The target is a DUF3284 domain-containing protein from Selenomonas: MDKQMVQVLSSIHFAERYEALCNQYSYNFRKRFVNYDNNHVLDIFREIGYQVKFHKRENFFQSVRKVGVYQFKYNISIKSGGVELIWYVMKNNKYYTGDIFSDLEYDLLNLKHRRSLPIFRNYEDLRGILTIAFRMYEDMTAAFLRVYREVSQEDESSVISP

The starting design is a 92-residue minibinder: MTEEEVDALEEAVERYGPEGLEELKPTWEEIPVESQADFRLVRLFYRFVREALPDGVLPKSLDDLTPEQREEVRERFEELRRLVEERRRARR

Folding the sequences together gives this model.
């Protein structure tokens, strides 16, 4: 992991926050909720303040934030009943940095094993996980912009259409 | 190798085709990321590069790898391709 990314993650206490998220939602895998309705999930995103696009072919939800030459991709995959959280950055339409939260933790702390994903048993658990996840996404994005010192203009838009 | 890694490579083979994927350089900087499958492929190359390095410290460019390190990355990628092909054959 490069030095600037270590600074981004450390400045927001990423490792502690991700561990706490996973520990709070460390439910028995047999109790996972997989028969959810995508429309209800989209309603949850809207209720916590985010517009996301569902990508049917690959079965994930995406929110995009554009700031100058950067695009921040927040990908959420829940088909397993665990919540896989991805944060990555495009610069000038090319992949620049970022990874899956479990891999960011793994690399940052030199772990032997990746932490198991947080589990949701119902829509209330999912809402709790996503609320925490989006606070982390926004903090990671803000920290990235401070550390990398390449901010053209800030964009208040929460959704960027192609 | 994990089921997730095998799944990611299967998606990449569907997207690029076997010939296109075989010609890919082990560099995340040159892979266009238009989908989540593209992102997963880039991170697989990232991991293979890191595993080829004695300290696990990533270079800024794959041009900084030694010929031996490049060969280790290539061998790891070929191992993953064999597993994907075996998995596809078992489904038939």
């Amino acid at each position: 992991m490069d030095k600037q990314m270590v600074q981004v993650l450390s400045s927001i206490h990423f490792a502690e926050r991700y561990e706490a998220l996973c520990n709070q939602y460390s439910y028995n895998f047999r109790k996972r909720f997989v028969n959810y309705d995508n429309n209800h999930v989209l309603d949850i995103f809207r209720e916590i303040g985010y517009q996301v696009k569902f990508h049917k072919r690959e079965n994930f939800f995406q929110s995009v934030r554009k700031v100058g030459v950067y695009q921040f991709k927040y990908n959420i995959s829940i088909k397993s009943g665990g919540v896989e959280l991805i944060w990555y950055v495009m610069k000038n339409n090319k992949y620049y940095t970022g990874d899956i939260f479990s891999d960011l933790e793994y690399d940052l702390l030199n772990l032997k094993h990746r932490r198991s994903l947080p589990i949701f048993r119902n829509y209330e658990d999912l809402r709790g996980i996503l609320t925490i996840a989006f606070r982390m996404y926004e903090d990671m994005t803000a920290a990235f912009l401070r550390v990398y010192r390449e901010v053209s203009q800030e964009d208040e838009s929460s959704v960027i259409s192609p | 190798m994990t089921e997730e890694e095998v799944d990611a490579l299967e998606e990449a083979v569907e997207r690029y085709g076997p010939e296109g994927l075989e010609e890919l350089k082990p560099t995340w900087e040159e892979i266009p990321v238009e989908s989540q499958a593209d992102f997963r492929l880039v991170r697989l190359f990232y991991r293979f590069v890191r595993e080829a390095l004695p300290d696990g410290v990533l270079p800024k460019s794959l041009d900084d790898l030694t010929p031996e390190q490049r060969e280790e990355v290539r061998e790891r990628f070929e191992e993953l391709r064999r597993l994907v092909e075996e998995r596809r054959r078992a489904r038939r």

The site combines a strand surface, bearing target F60, I86, Y88 and Y95, with acidic residues including E58, E84, D99, D103 and D107. The binder faces it mainly with its third helix. All structures here, and all gains or losses in binding, are computed rather than measured.

The first trial is E4Q+F39A. Binder E4, in the first helix, has no steady target contact, while F39, in the third, rests against target I86, Y88, Y95, D99 and I100. Upon these edits, the complex is predicted to form far less readily. No reliable pose emerges. Removing a large ring from a mostly hydrophobic patch is the likelier cause, though the pair cannot be separated.

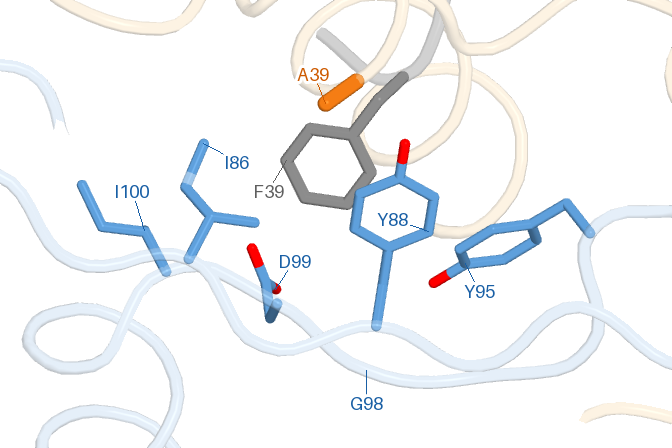
Binder F39A near target I86, Y88, Y95 and I100, with the old side chain gray, the new one orange and target residues blue. Here and below, any dashes link polar atoms that lie close in one sampled model; only those that persist from model to model count as bonds in the text.

Next comes K25L+T27R, in the binder's second helix and the following loop, where neither residue steadily touches the target. Compared with the starting design, it produces tighter predicted binding and becomes the current lead. The new residues also make no steady contact, but binder R43 gains packing and a hydrogen bond with target Y95 while losing its salt bridge to D103. The benefit is probably indirect.

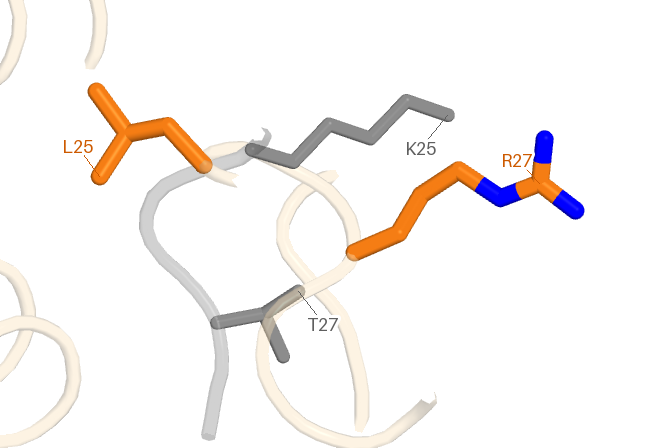
Binder K25L+T27R, with no target residue close enough to draw.

Q36A shortens a third-helix glutamine that packs against target F60 and I86, hydrogen-bonds to N75 and S77, and makes a backbone hydrogen bond with E58. The model indicates severely impaired binding. It finds no dependable pose. This single edit suggests that glutamine's reach and polar amide are central, since alanine supplies neither.

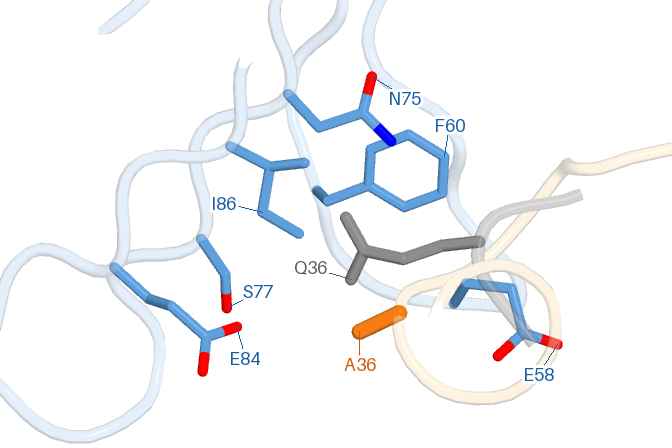
Binder Q36A near target E58, F60, N75, S77 and I86.

S35A+A37S changes the residues flanking Q36. Binder S35, in a loop, grazes target E58, and A37 makes a backbone hydrogen bond with it. The modelled complex forms much less readily. Its placement is uncertain, and the old contacts do not explain why such small changes cost so much.

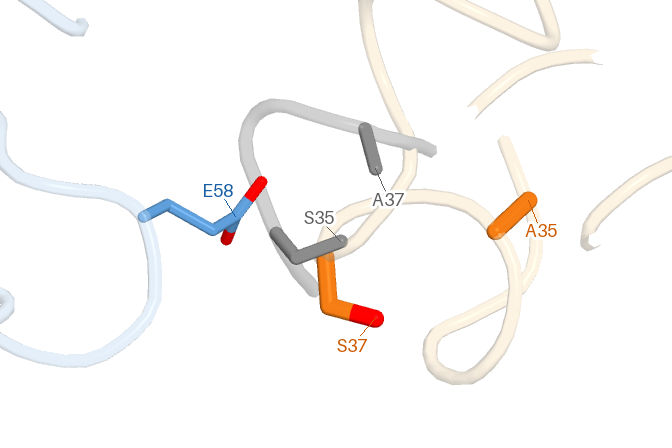
Binder S35A+A37S, laid onto the earlier pose, beside target E58.

S35E+R47Y alters the same serine and a third-helix arginine lying near the like-charged target R114. Against the current lead, predicted binding is far looser. No convincing pose remains. Glutamate may be repelled by target E58, and tyrosine removes a positive charge near several aspartates, so either could be responsible.

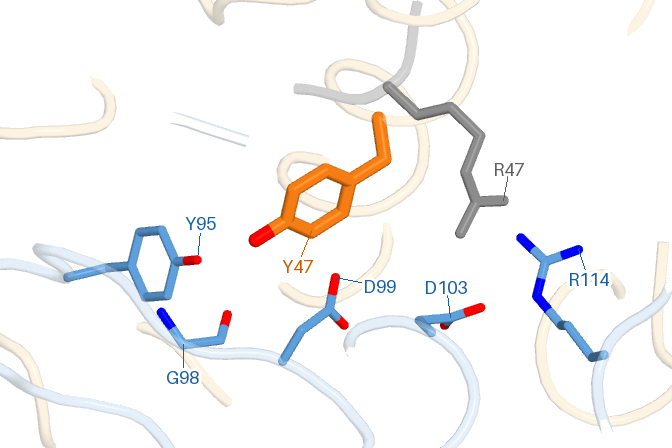
Binder R47Y, laid onto the earlier pose, near target D99, D103 and R114.

F48L replaces a third-helix residue with no steady target contact. The model reports improved binding, and the edit joins the current lead. Leucine makes no steady contact either, although binder E11 no longer sits near the like-charged target E58. A small adjustment within the binder may be the reason.

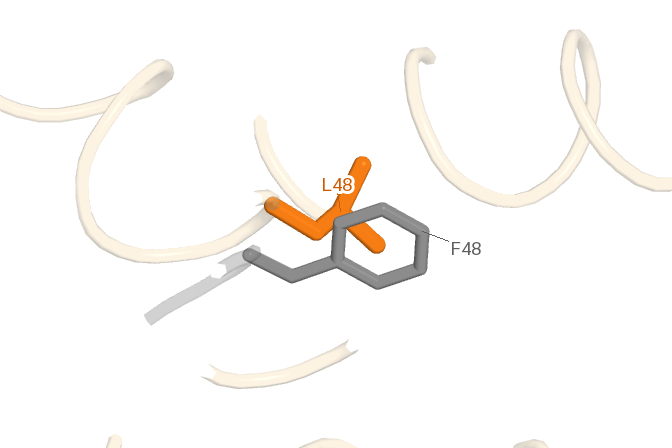
Binder F48L, with no target residue near enough to show.

Q36F+R43Y introduces two aromatic rings. Binder Q36 bonds to target N75 and S77, while R43, in the same helix, contacts Y95 and forms a salt bridge with D99. With these edits, the complex is expected to form far less readily. The model cannot place the binder confidently, plausibly because the rings replace neither the amide's hydrogen bonds nor the positive charge.

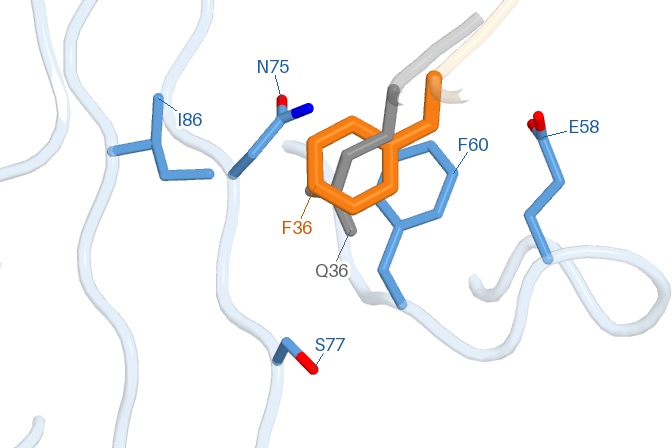
Binder Q36F near target E58, F60, N75, S77 and I86.

R47K exchanges one basic residue for another. In the current lead, binder R47 remains near target R114 but now forms salt bridges with D99, D103 and D107. The edit produces looser predicted binding. Lysine only brushes D103, and binder V33 loses its packing on target Y95. Charge alone seems insufficient: arginine's longer, broader tip can span several carboxylates.

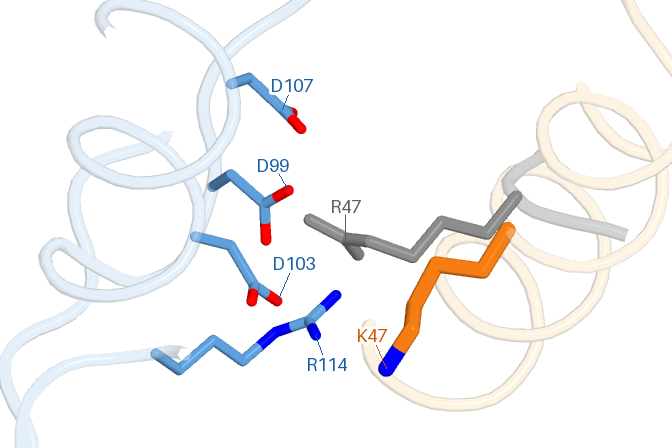
Binder R47K near target D99, D103, D107 and R114.

In R40V+L58Q, binder R40 is a third-helix residue paired with target E84, and L58 is a loop residue without steady contact. Modelled binding is impaired. Valine loses the salt bridge, glutamine packs on target M1 and hydrogen-bonds to its backbone, and binder E4 ends up near E84. The electrostatic costs probably outweigh the new terminal contact.

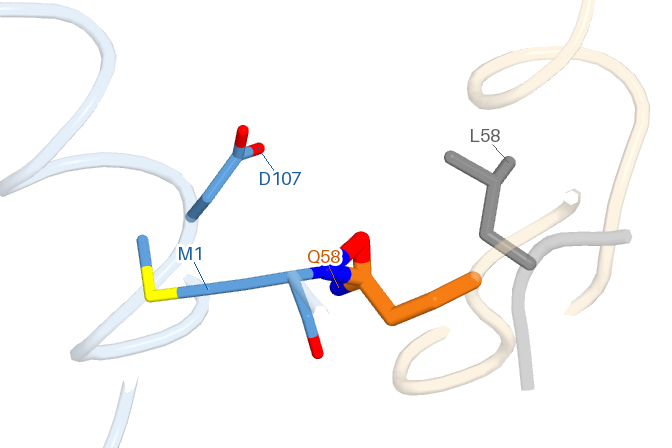
Binder L58Q, with the old binder laid onto the new pose, near target M1 and D107.

V33Y+V42E replaces two valines. Binder V33, in a loop, sits against target Y88, M90 and Y95, and V42, in the third helix, against Y95. The predicted complex forms much less readily. No trustworthy pose is found. Tyrosine may crowd the patch, while glutamate brings a negative charge to an aromatic surface near target D99.

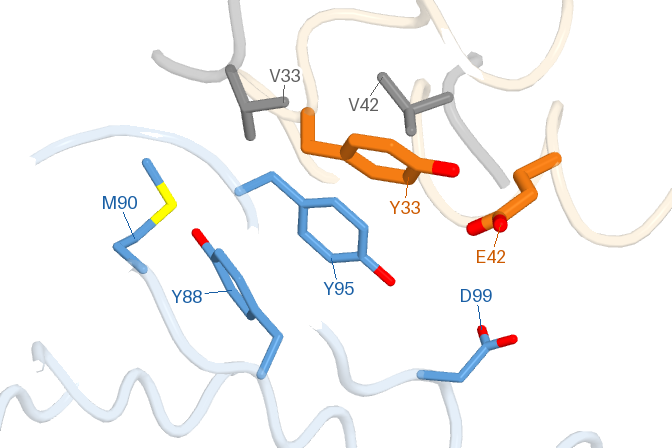
Binder V33Y+V42E near target Y88, M90, Y95 and D99.

E4D+L58A shortens two binder residues that lack steady target contacts. It gives tighter computed binding, and both edits pass into the current lead. The pose shifts: A58 packs on target D2, binder T2 meets target R114, and binder E30 gains packing and a salt bridge with target K94. These gains apparently outweigh binder D4's proximity to target E84 and the loss of V33's packing and R43's hydrogen bond with target Y95. Neither edit can be credited alone.

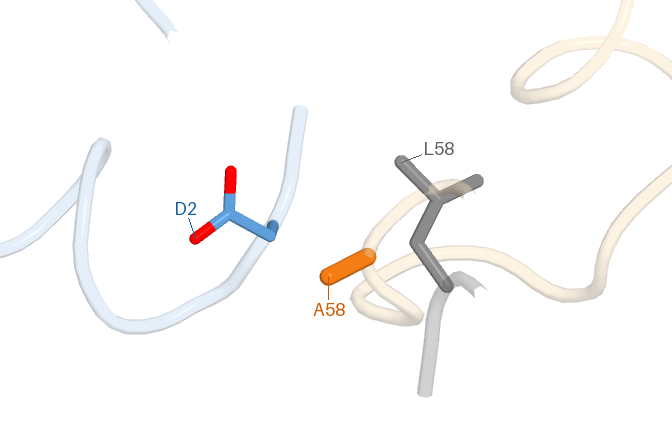
Binder L58A, with the old binder laid onto the new pose, beside target D2.

V33L+Q36R enlarges the binder valine that now touches target Y88 and M90, and the glutamine bonded to N75 and S77. The model predicts heavily impaired binding. It settles on no reliable pose. Arginine can donate hydrogen bonds but may not fit glutamine's space, and leucine could add crowding.

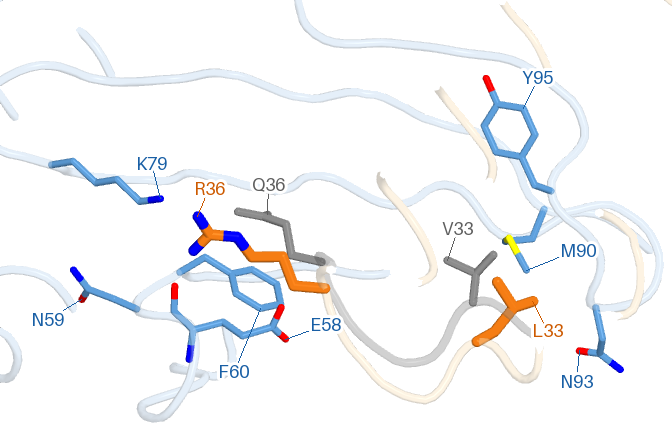
Binder V33L+Q36R, laid onto the earlier pose, near target E58, F60, M90 and Y95.

Q36V+R43K revisits that glutamine along with binder R43, now paired with target D99 and D103. Upon these edits, the complex is predicted to form far less readily. Lysine keeps both salt bridges, though it lies near target R114, whereas valine merely grazes E84 and I86. Binder A37 also loses its bond to target E58, and a new backbone bond between binder E29 and target Y95 does not compensate. The missing glutamine is the likelier cause.

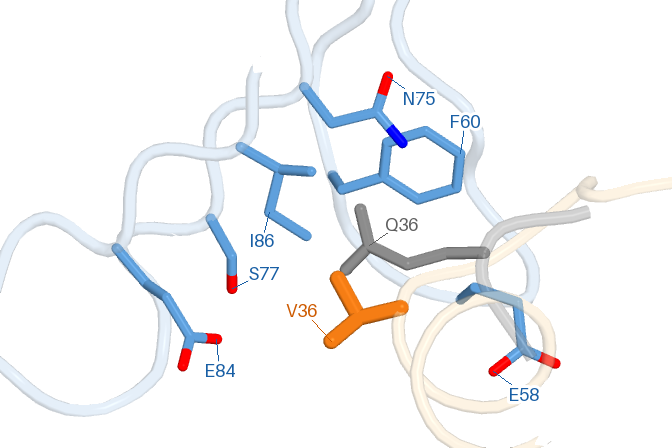
Binder Q36V near target F60, N75, S77, E84 and I86.

R43M+E79R changes the arginine paired with target D99 and D103, plus a fourth-helix glutamate without steady contact. Relative to the current lead, modelled binding is much looser. Methionine packs on target Y95 and D99 but cannot form salt bridges, and binder R79 makes no steady contact. Binder D4 gains a salt bridge with target K79, but the contacts with target K94 and between T2 and R114 disappear. Losing the charge at position 43 probably contributes.

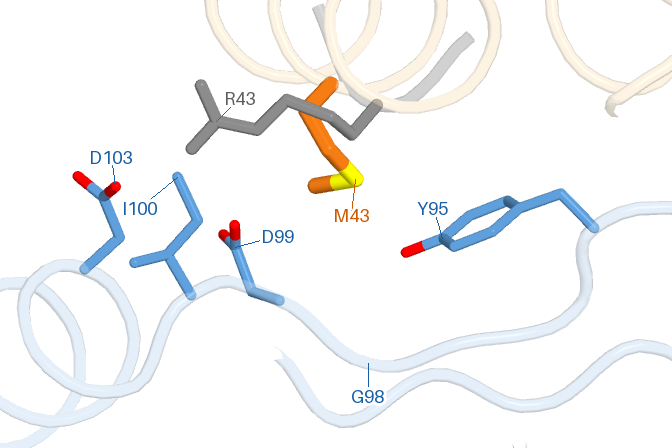
Binder R43M near target Y95, D99, I100 and D103.

E11R+R43M replaces the same arginine together with first-helix E11, which again lies near target E58. The model reports impaired binding. Methionine behaves as before and the same outlying contacts are lost, but binder R11 turns a repulsion into a salt bridge with E58. That may explain the milder decline, although E79R could have carried its own cost in the previous trial.

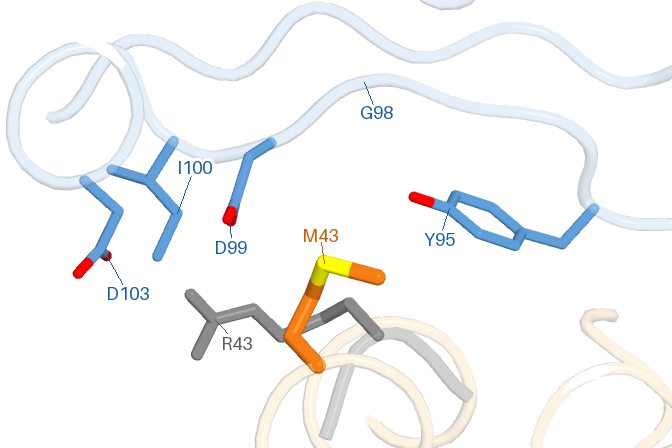
Binder R43M, from the E11R+R43M variant, near target Y95, D99 and D103.

Q36F+R40E alters the binder glutamine bonded to target N75 and S77 and the arginine paired with E84. The complex is expected to form much less readily. No credible pose results. Phenylalanine lacks the amide and glutamate sets one acid against another, so both may contribute.

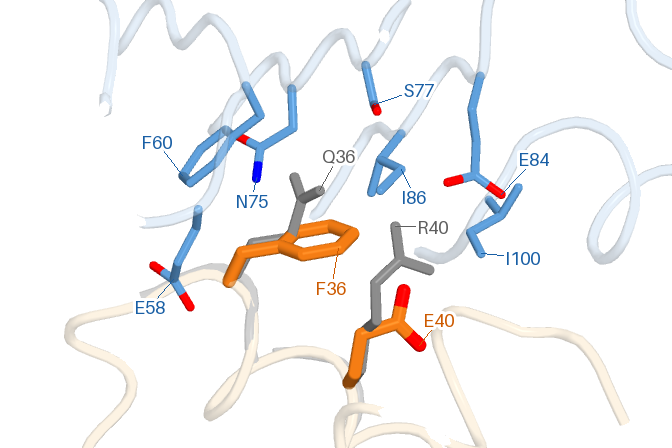
Binder Q36F+R40E near target F60, N75, S77 and E84.

The best design overall carries E4D+K25L+T27R+F48L+L58A. It has a confidently modelled interface and is predicted to bind far better than the start.

Its sequence is: MTEDEVDALEEAVERYGPEGLEELLPRWEEIPVESQADFRLVRLFYRLVREALPDGVAPKSLDDLTPEQREEVRERFEELRRLVEERRRARR

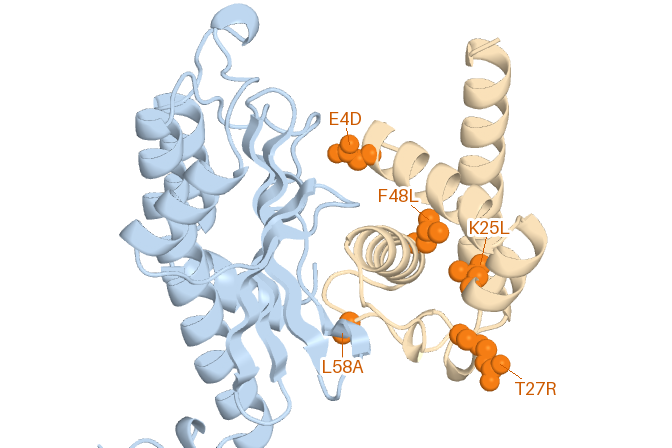
The final complex, with the target pale blue, the binder pale orange and the side chains that differ from the start as orange spheres.

The predictions favor preserving the binder's central contacts and adjusting their surroundings, since every retained edit replaces a residue that had no steady target contact. The clearest preferences, each tested by a single edit, are glutamine at binder position 36, for target F60, N75 and S77, and arginine at 47, for the aspartate cluster.

Paired edits suggest keeping a large hydrophobic ring at binder position 39 against target I86, Y88 and Y95, compact nonpolar side chains at 33 and 42, and S35 and A37 beside target E58. They also favor positive charge at binder position 40, for target E84, and at 43, for D99 and D103. Binder Y46, against target Y95 and T97, and R50, paired with D107, extend the interface but are untested. The predictions advise against replacing Q36, stripping the ring from F39, enlarging V33, or neutralizing or reversing the charges that face this target's acidic residues.